A lone phenylalanine sits among the charged side chains and loops of one site on UniProt Q39962, the target for this antibody Fv. Every structure and binding outcome here is a prediction, with no experimental measurement behind it.

Target: DPTDGFTEVPLTEDNFVIQKPYDKPLNDRYSYKNGIRRLWVYENDKPFKVGSPTRPRTEIRIKGHDYSSGVWQFEGQVHVPEGTSGVTVMQVFGAVNKATALQLRVYNGDLKSYKSNSVATDIYNKWLRVNVIHKVGKGEITVFINGQQKLVVNDDGPAEHYFKCGVYAAPDGSSNYMESRWKNIKLYKSDNK

Starting design: VH: QVQLVQSGAEVKKPGASVKVSCKASGYTFTSSYYMAWVRQAPGQGLEWMGLINPSGGSTWYAQKFQGRVTMTRDTSTSTVYMELSSLRSEDTAVYYCARGWEDYDAFDIWGQGTLVTVSS VL: EIVLTQSPDFQSVTPKEKVTITCQASQSIGSSLLWYQQKPDQSPKLLIKYASQSFSGVPSRFSGSGSGTDFTLTINSLEAEDAATYYCHQSYSLPPYTFGGGTKVEIK

Here is the predicted structure of the unmutated complex.
């Protein structure tokens, strides 16, 4: 199991900060009911920050546990409804020459690293368990889907890092409406590295 | 190494303007980072003046400075500028540029500061 | 506008003793509170983010605590190089970003 050798880092609601279109109230793009967080956004929504050139998002930014060393793990279960495409659903933020070390994006029911490496197919309308391990000392990120290792990539050098999940419209184009649902979001730190 | 290097000290008379530069190196200037300007009068605390997004050039100014401050950037030289007009003696301060994340969590890298002295 | 009130304004402290600095916000800011250190004639340096998370390279004697409206920076055993002014800063609300008035710590 990808969590073997890891210790859970407790999270409270204070750690789940929602980044959303700057002109929308929270409940217009986010809900949390029965342990399920729904995050959605439209292609023509405003960016998160006034004046930003970035695409629209509704994402959980996990605050309070940014890291620059060690071995850290994100875990969550994601459900993407059919019709959502051209969207980042999970990321490892922080890199030397760009914003992110990893983006997991959905294109037409396929889960990919950015636009290239396939991680899972036929993902619509079902729950997937996602585990992402970042070994900062090795510059390495490993992605697991349903407990199986699917991808190993290099990060992009040292930075302050953190995890995000939700929906973030991709720069190359997206569906008009984008939604992801998340449950059982957890953070882990390795005991021995 | 990530660095912010500011222009040198300036002496100005009341009513003049000053333009301070802040050159960034060691990271992608137009990435997800914002640049803030913060000033500190002698013996006083820190006062935030505004932000600029280097990627698009969009700005956000503290209400106190609206109408007197202009922040710009030059992406070809990775430099931000802060211009403060209609200077008064109480504008005597050290002016800092500082880098922050797109979500404004923290200012993790600061320039060395630029002393602006306004005296008649 | 969120006002941050620091206490005390000034402390003169014997080496190796504990220093406690408080910051009170005029409304709840969750854990969106940072601490900076500014030594004489230097730029501020980030010490603590998100109320209690130490920034890279910060000595373990520095710690932050609190949430909501009441926050504390602690220096467990003061060293000579810790003589500085300390500022709290909130990241909860976009402009204006606000700082506390500062706490100057000197070696007795």
């Amino acid at each position: 199991d990808p969590t073997d050798g890891f210790t859970e880092v407790p999270l409270t609601e204070d750690n789940f900060v929602i980044q959303k279109p700057y002109d929308k109230p929270l409940n217009d793009r986010y809900s949390y009911k029965n342990g399920i967080r729904r995050l959605w956004v439209y292609e023509n929504d405003k960016p998160f920050k006034v004046g930003s050139p970035t695409r629209p998002r509704t994402e959980i930014r996990i605050k309070g546990h940014d890291y620059s060393s060690g071995v850290w793990q994100f875990e969550g279960q994601v459900h993407v409804p059919e019709g959502t495409s051209g969207v980042t659903v999970m990321q490892v933020f922080g890199a030397v020459n760009k914003a992110t070390a990893l983006q997991l994006r959905v294109y037409n029911g396929d889960l990919k690293s950015y636009k290239s490496n396939s991680v899972a197919t036929d993902i619509y309308n079902k729950w997937l368990r996602v585990n992402v391990i970042h070994k900062v000392g090795k510059g390495e990120i490993t992605v697991f889907i349903n407990g199986q290792q699917k991808l190993v990539v290099n990060d992009d050098g040292p930075a302050e890092h953190y995890f995000k999940c939700g929906v973030y419209a991709a720069p190359d184009g997206s569906s008009n409406y984008m939604e992801s649902r998340w449950k059982n979001i957890k953070l882990y730190k390795s005991d021995n590295k | 190494q990530v660095q912010l290097v500011q222009s040198g000290a300036e002496v100005k008379k009341p009513g003049a303007s000053v333009k301070v530069s802040c050159k960034a190196s060691g990271y992608t200037f137009t990435s997800s980072y914002y640049m803030a300007w913060v000033r500190q009068a002698p013996g006083q605390g820190l006062e935030w003046m505004g932000l600029i997004n280097p990627s698009g050039g969009s700005t956000w100014y503290a209400q106190k400075f609206q109408g007197r401050v202009t922040m710009t950037r030059d992406t070809s030289t990775s430099t931000v500028y802060m211009e403060l007009s209609s200077l008064r003696s109480e504008d005597t301060a050290v002016y800092y540029c500082a880098r922050g994340w797109e979500d404004y969590d923290a200012f993790d890298i600061w320039g060395q500061g630029t002393l602006v002295t306004v005296s008649s | 506008e969120i006002v941050l009130t620091q206490s005390p304004d000034f402390q003169s402290v014997t080496p190796k003793e504990k220093v406690t600095i408080t910051c009170q916000a005029s409304q709840s800011i969750g854990s969106s509170l940072l601490w900076y250190q500014q030594k004489p004639d230097q730029s501020p340096k980030l010490l603590i983010k998100y109320a209690s998370q130490s920034f890279s390279g910060v000595p373990s004697r520095f710690s932050g605590s609190g949430s909501g409206t009441d926050f504390t920076l602690t220096i467990n055993s003061l060293e000579a190089e810790d003589a500085a002014t300390y500022y709290c800063h909130q990241s909860y609300s976009l402009p204006p970003y606000t700082f506390g008035g500062g706490t100057k710590v000197e070696i007795k």

Binder residues carry a VH or VL label, and unlabelled residues belong to the target. Numbering runs sequentially along each chain.

## Round 1: Two aromatics

Problem: VH T28Y/E102W adds rings to CDR-H1 and CDR-H3. The starting design has no reliable pose, so the old contacts are unknown. Does the pair strengthen the binder's hold?

Solution: No, predicted binding stays just as poor. The Fv still finds no definite placement, and the start remains the working design.

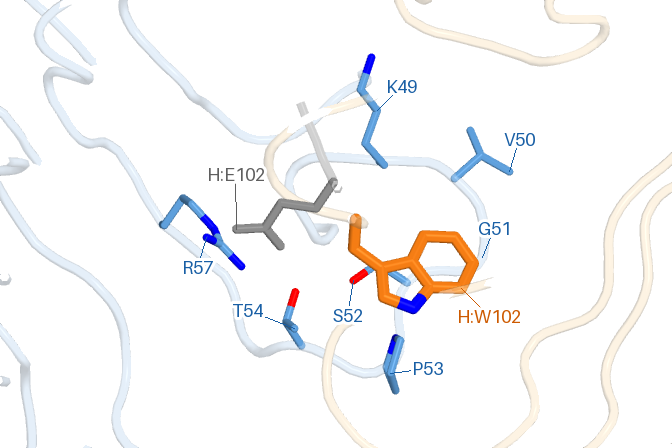
VH E102W near target Lys49 to Thr54 and Arg57, with the old side chain gray, the new one orange and target residues blue. Only one of the repeated predictions is pictured each time, with dashes for its possible hydrogen bonds; the text follows the consensus of the predictions, so the two can differ.

## Round 2: A smaller ring and an acid

Problem: Predict the consequence of VH W101Y in CDR-H3 with VL Q53E in CDR-L2, again without known contacts.

Solution: Probably no change in engagement. The pose remains unresolved, and both mutations are dropped.

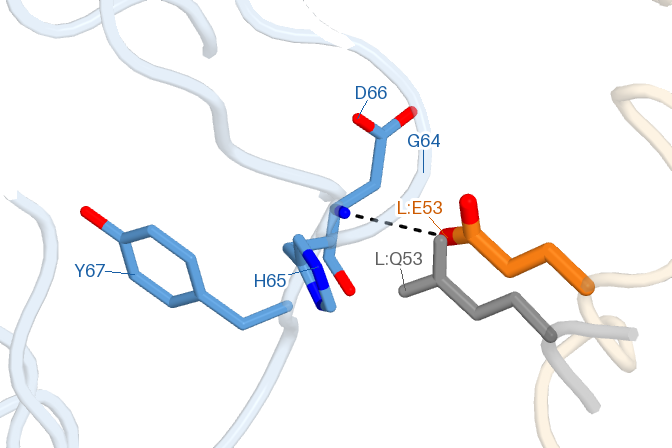
VL Q53E beside target Gly64, His65, Asp66 and Tyr67.

## Round 3: Three loops at once

Problem: VH S31D/N53Y and VL S56R replace small polar residues in CDR-H1, CDR-H2 and CDR-L2. Is the binder weaker or stronger?

Solution: Far stronger, by prediction, and this becomes the working design. A credible pose appears, with VH Asp31 hydrogen bonding to the Ala99 backbone and VH Tyr53 lying against Gly51, Ser52 and Pro53. VL Arg56 rests on Ser68, Ala159 and Glu160, its backbone hydrogen bonding to Glu160. Holding separate loops plausibly fixes the orientation, though no single mutation can claim the credit.

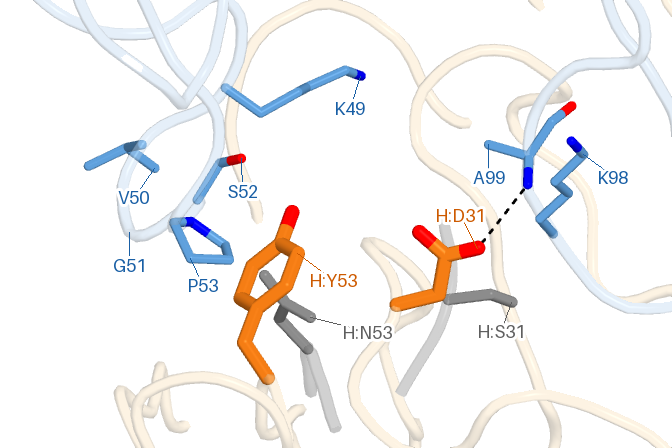
VH N53Y and VH S31D with target Lys49 to Pro53, Lys98 and Ala99.

## Round 4: Aliphatic side chains

Problem: VH Tyr53 covers Gly51 to Pro53, while VH Tyr104 in CDR-H3 only grazes Phe93, Glu160 and Tyr162. Does VH Y53L/Y104I strengthen the hold?

Solution: No, predicted binding gets far weaker, and the pair is discarded. The defined pose is lost. A flat ring may suit the glycine and proline surface better than branched leucine, but either mutation could be responsible.

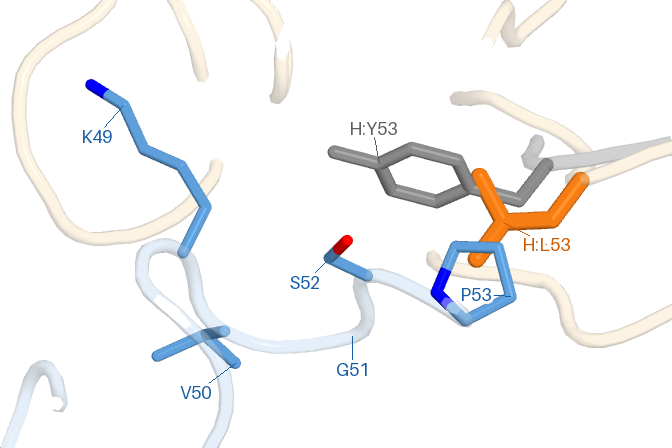
VH Y53L beside target Lys49 to Pro53.

## Round 5: An earlier pair in a new setting

Problem: VH Trp101 now contacts Phe93 and Ala99. VL Gln53 lies along Gly64 to Asp66, hydrogen bonding to that loop's backbone. Predict the consequence of VH W101Y with VL Q53E.

Solution: Probably no change in engagement, so neither is kept. VH Tyr101 preserves the packing and adds a hydrogen bond to the Ala99 backbone. VL Glu53 keeps the bonds to the loop but puts negative charge near Asp66. Gains and costs may cancel.

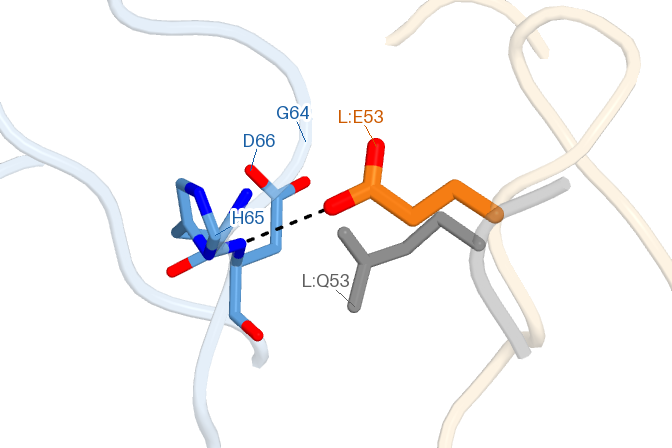
VL Q53E with target Gly64, His65 and Asp66.

## Round 6: Both third loops

Problem: VH Trp101 sits on Phe93 and Ala99, while VL Tyr92 in CDR-L3 has no lasting contact. Weaker or stronger: the binder with VH W101Y and VL Y92D?

Solution: Neither, as modelled, and the working design stands. VH Tyr101 covers the same residues, and VL Asp92 hydrogen bonds to Lys49 through its backbone. Either ring seems acceptable at VH position 101.

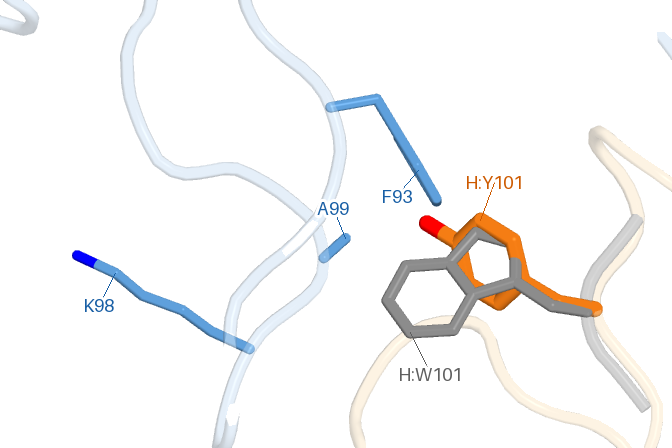
VH W101Y with target Phe93, Lys98 and Ala99.

## Round 7: A larger ring in CDR-H1

Problem: VH Tyr33 just brushes Ala95. Does VH Y33W strengthen the hold?

Solution: No, predicted binding stays roughly where it was, and the mutation is dropped. VH Trp33 finds no consistent partner, so its bulk apparently goes unused, although some CDR-H3 contacts rearrange.

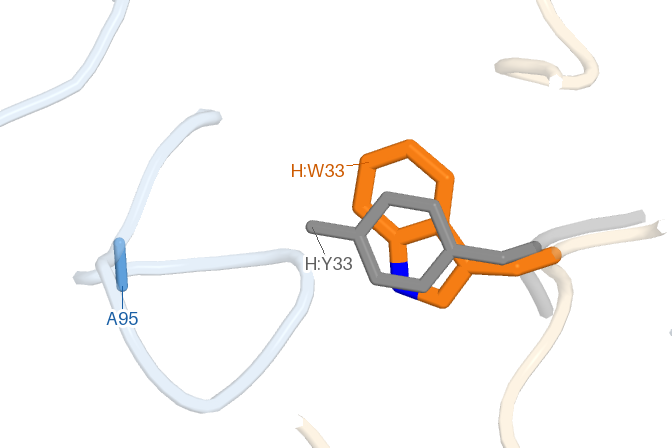
VH Y33W near target Ala95.

## Round 8: Charge in CDR-H3

Problem: VH Tyr104 skims Phe93, Glu160 and Tyr162. Predict the consequence of VH Y104E.

Solution: Probably stronger engagement, and the mutation joins the working design. VH Glu104 forms a salt bridge with Arg61 on a target strand. Trading a loosely placed ring for a charge pair likely outweighs repulsion from nearby Asp66.

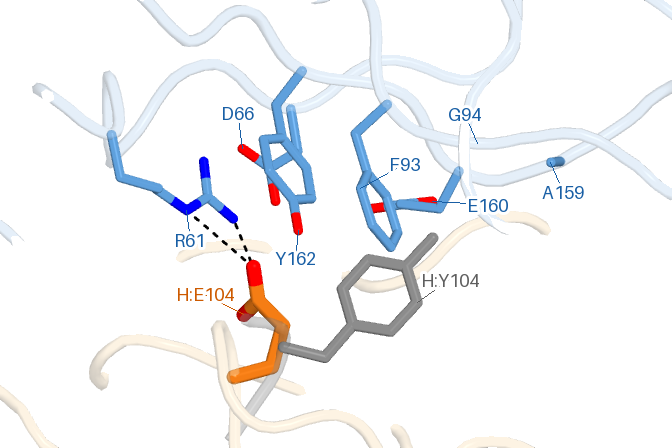
VH Y104E among target Arg61, Asp66, Phe93, Glu160 and Tyr162.

## Round 9: Tyrosine and glutamate

Problem: VH Ser32 in CDR-H1 hardly reaches Thr54 and Ala99, and VL Gln53 hydrogen bonds to the Gly64 and Asp66 backbones. Weaker or stronger: the binder with VH S32Y and VL Q53E?

Solution: Neither, by prediction, so the pair is set aside. VH Tyr32 presses against Thr54, Phe93 and Ala99 and hydrogen bonds to Arg57. VL Glu53 still holds the loop backbone but sits near acidic Asp66 and Glu160, which may offset the added packing.

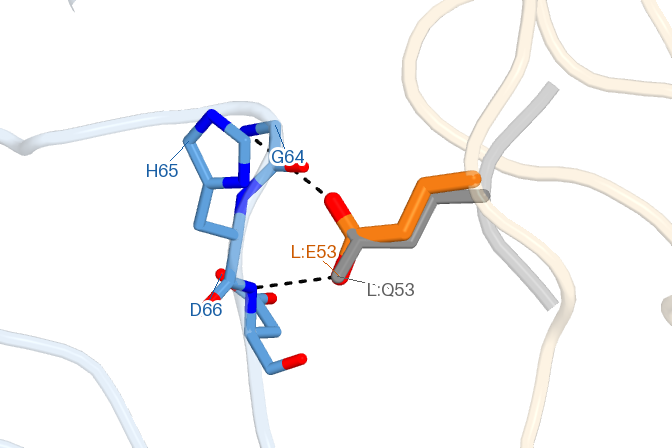
VL Q53E alongside target Gly64 to Asp66.

## Round 10: Both second loops

Problem: VH Ser55 in CDR-H2 grazes Pro53, and VL Gln53 holds Gly64 and Asp66. Does VH S55I with VL Q53K strengthen binding?

Solution: No, predicted binding gets far weaker, and both are rejected. VH Ile55 still only skims Pro53. VL Lys53 bonds to the Asp66 backbone but loses Gly64 and forms no salt bridge, while VH Ser58 loses its hydrogen bond to Gly51. A poorer fit to both loops is plausible, but the blame cannot be divided.

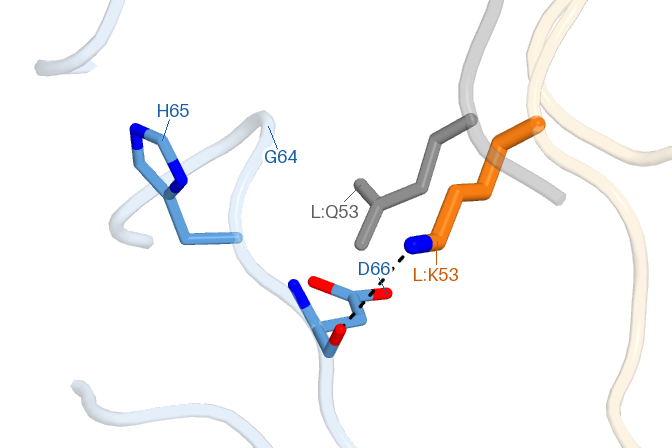
VL Q53K with target Gly64, His65 and Asp66.

## Round 11: One serine

Problem: VH Ser32 still makes only glancing contact with Thr54 and Ala99. Predict the consequence of VH S32Y alone.

Solution: Probably slightly stronger engagement, and the mutation is kept. The ring reaches Thr54, Arg57, Phe93 and Ala99 and hydrogen bonds to Arg57, likely filling space that serine leaves open. By comparison, VL Q53E seems to carry a small cost in round 9.

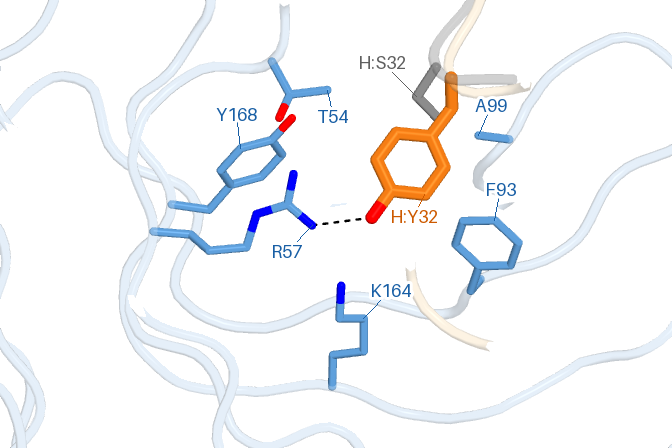
VH S32Y among target Thr54, Arg57, Phe93 and Ala99.

## Round 12: Alanine to tryptophan

Problem: VH Ala106 in CDR-H3 has no regular partner on the target. Weaker or stronger: the binder with VH A106W?

Solution: Weaker, as computed, so alanine stays. VH Trp106 merely brushes Arg61, Asp66 and Tyr162. Meanwhile VH Asp31 loses its bond to Ala99, and VH Tyr32 leaves Phe93 and Ala99. In this setting, the ring seems to disturb other contacts without finding a seat itself.

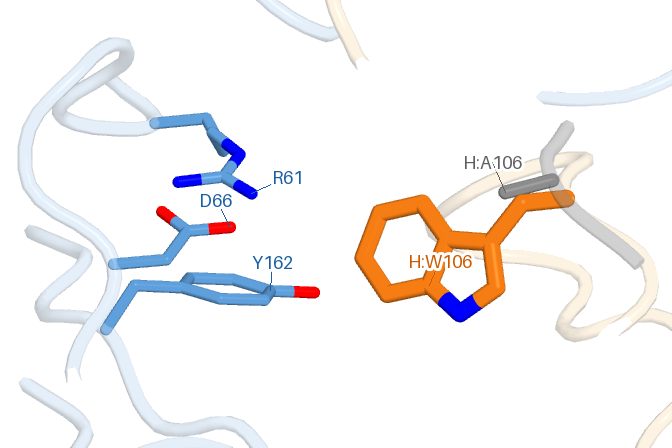
VH A106W near target Arg61, Asp66 and Tyr162.

## Round 13: Into the framework

Problem: VH Thr28 hydrogen bonds to the Asn97 backbone. Framework residue VL Lys49 packs against Asp66 and Glu160, forming salt bridges with both, and VL Gln53 grips Gly64 to Asp66. Does VH T28Q with VL K49R/Q53E strengthen the hold?

Solution: No, predicted binding gets far weaker, and none is kept. VH Gln28 touches Asn97 and Lys98 without the hydrogen bond. VL Arg49 retains the salt bridges but loses the packing, and VL Glu53 holds only Gly64 while sitting near the like charge of Asp66. These losses may add up, though no mutation is tested alone.

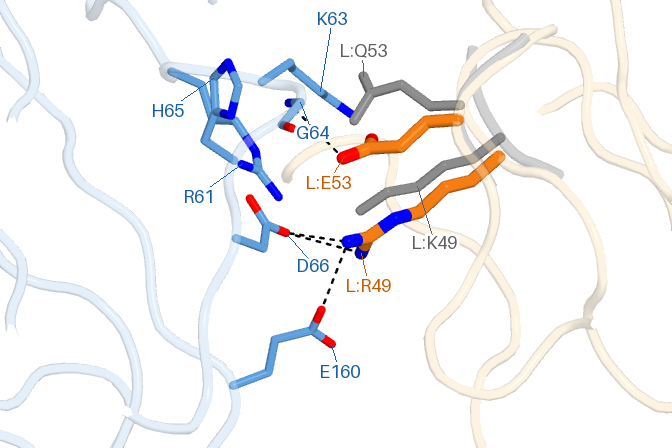
VL K49R/Q53E with target Arg61, Lys63 to Asp66 and Glu160, with the old binder laid onto the new pose.

## Round 14: Two rings and an acid

Problem: VH Glu102 contacts Phe48, Lys49 and Ser52 and forms a salt bridge with Arg57. VH Ala106 has no stable contact, and VL Gln53 grips Gly64 to Asp66. Predict the consequence of VH E102Y/A106W with VL Q53E.

Solution: Probably stronger engagement, and all three are kept. The pose shifts. VH Tyr102 lies on Pro53 and Thr54 while keeping a backbone hydrogen bond to Lys49, VH Trp106 settles on Glu160, and VL Glu53 bonds to the Gly64 and Asp66 backbones. VH Asp31 gives up its bond to Ala99. The shift may provide the seat that tryptophan lacks in round 12, but the gain belongs to the combination.

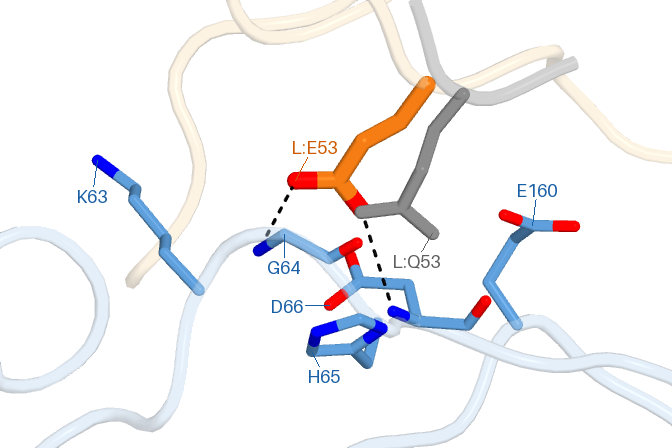
VL Q53E with target Lys63 to Asp66 and Glu160.

## What this target wants

The round 14 design is the best overall, with a confidently modelled interface and far better predicted binding than the start. It carries VH S31D/S32Y/N53Y/E102Y/Y104E/A106W and VL Q53E/S56R.

Final design: VH: QVQLVQSGAEVKKPGASVKVSCKASGYTFTDYYYMAWVRQAPGQGLEWMGLIYPSGGSTWYAQKFQGRVTMTRDTSTSTVYMELSSLRSEDTAVYYCARGWYDEDWFDIWGQGTLVTVSS VL: EIVLTQSPDFQSVTPKEKVTITCQASQSIGSSLLWYQQKPDQSPKLLIKYASESFRGVPSRFSGSGSGTDFTLTINSLEAEDAATYYCHQSYSLPPYTFGGGTKVEIK

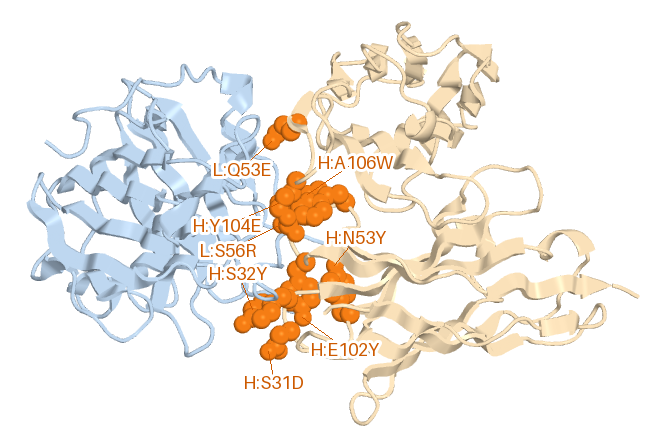
The final complex, with the target pale blue, the binder pale orange and the side chains changed from the start as orange spheres.

The predictions favor aromatic rings where they have a surface to lie on: VH Tyr53 and VH Tyr102 around Pro53, VH Tyr32 on Lys98 and Ala99, and VH Trp101 on those two residues and Phe93. They also favor acids in CDR-H3 facing the target's basic residues. VH Glu104 pairs with Arg61, the clearest gain from a single mutation, while VH Asp103 pairs with Arg57 and Lys164, and VH Asp105 with Lys49.

On the acidic side, the models place VL Lys49 against Asp66 and Glu160, with VL Arg56 nearby. VL position 53 suits a side chain that hydrogen bonds along the Gly64 to Asp66 backbone, either glutamine or, in some settings, glutamate.

The predictions disfavor aliphatic replacements at VH positions 53 and 104 together, VH S55I with VL Q53K, and VH T28Q with VL K49R/Q53E. Extra bulk that finds little to touch brings no predicted benefit, so a large residue such as VH Trp106 needs to be judged together with its neighbors.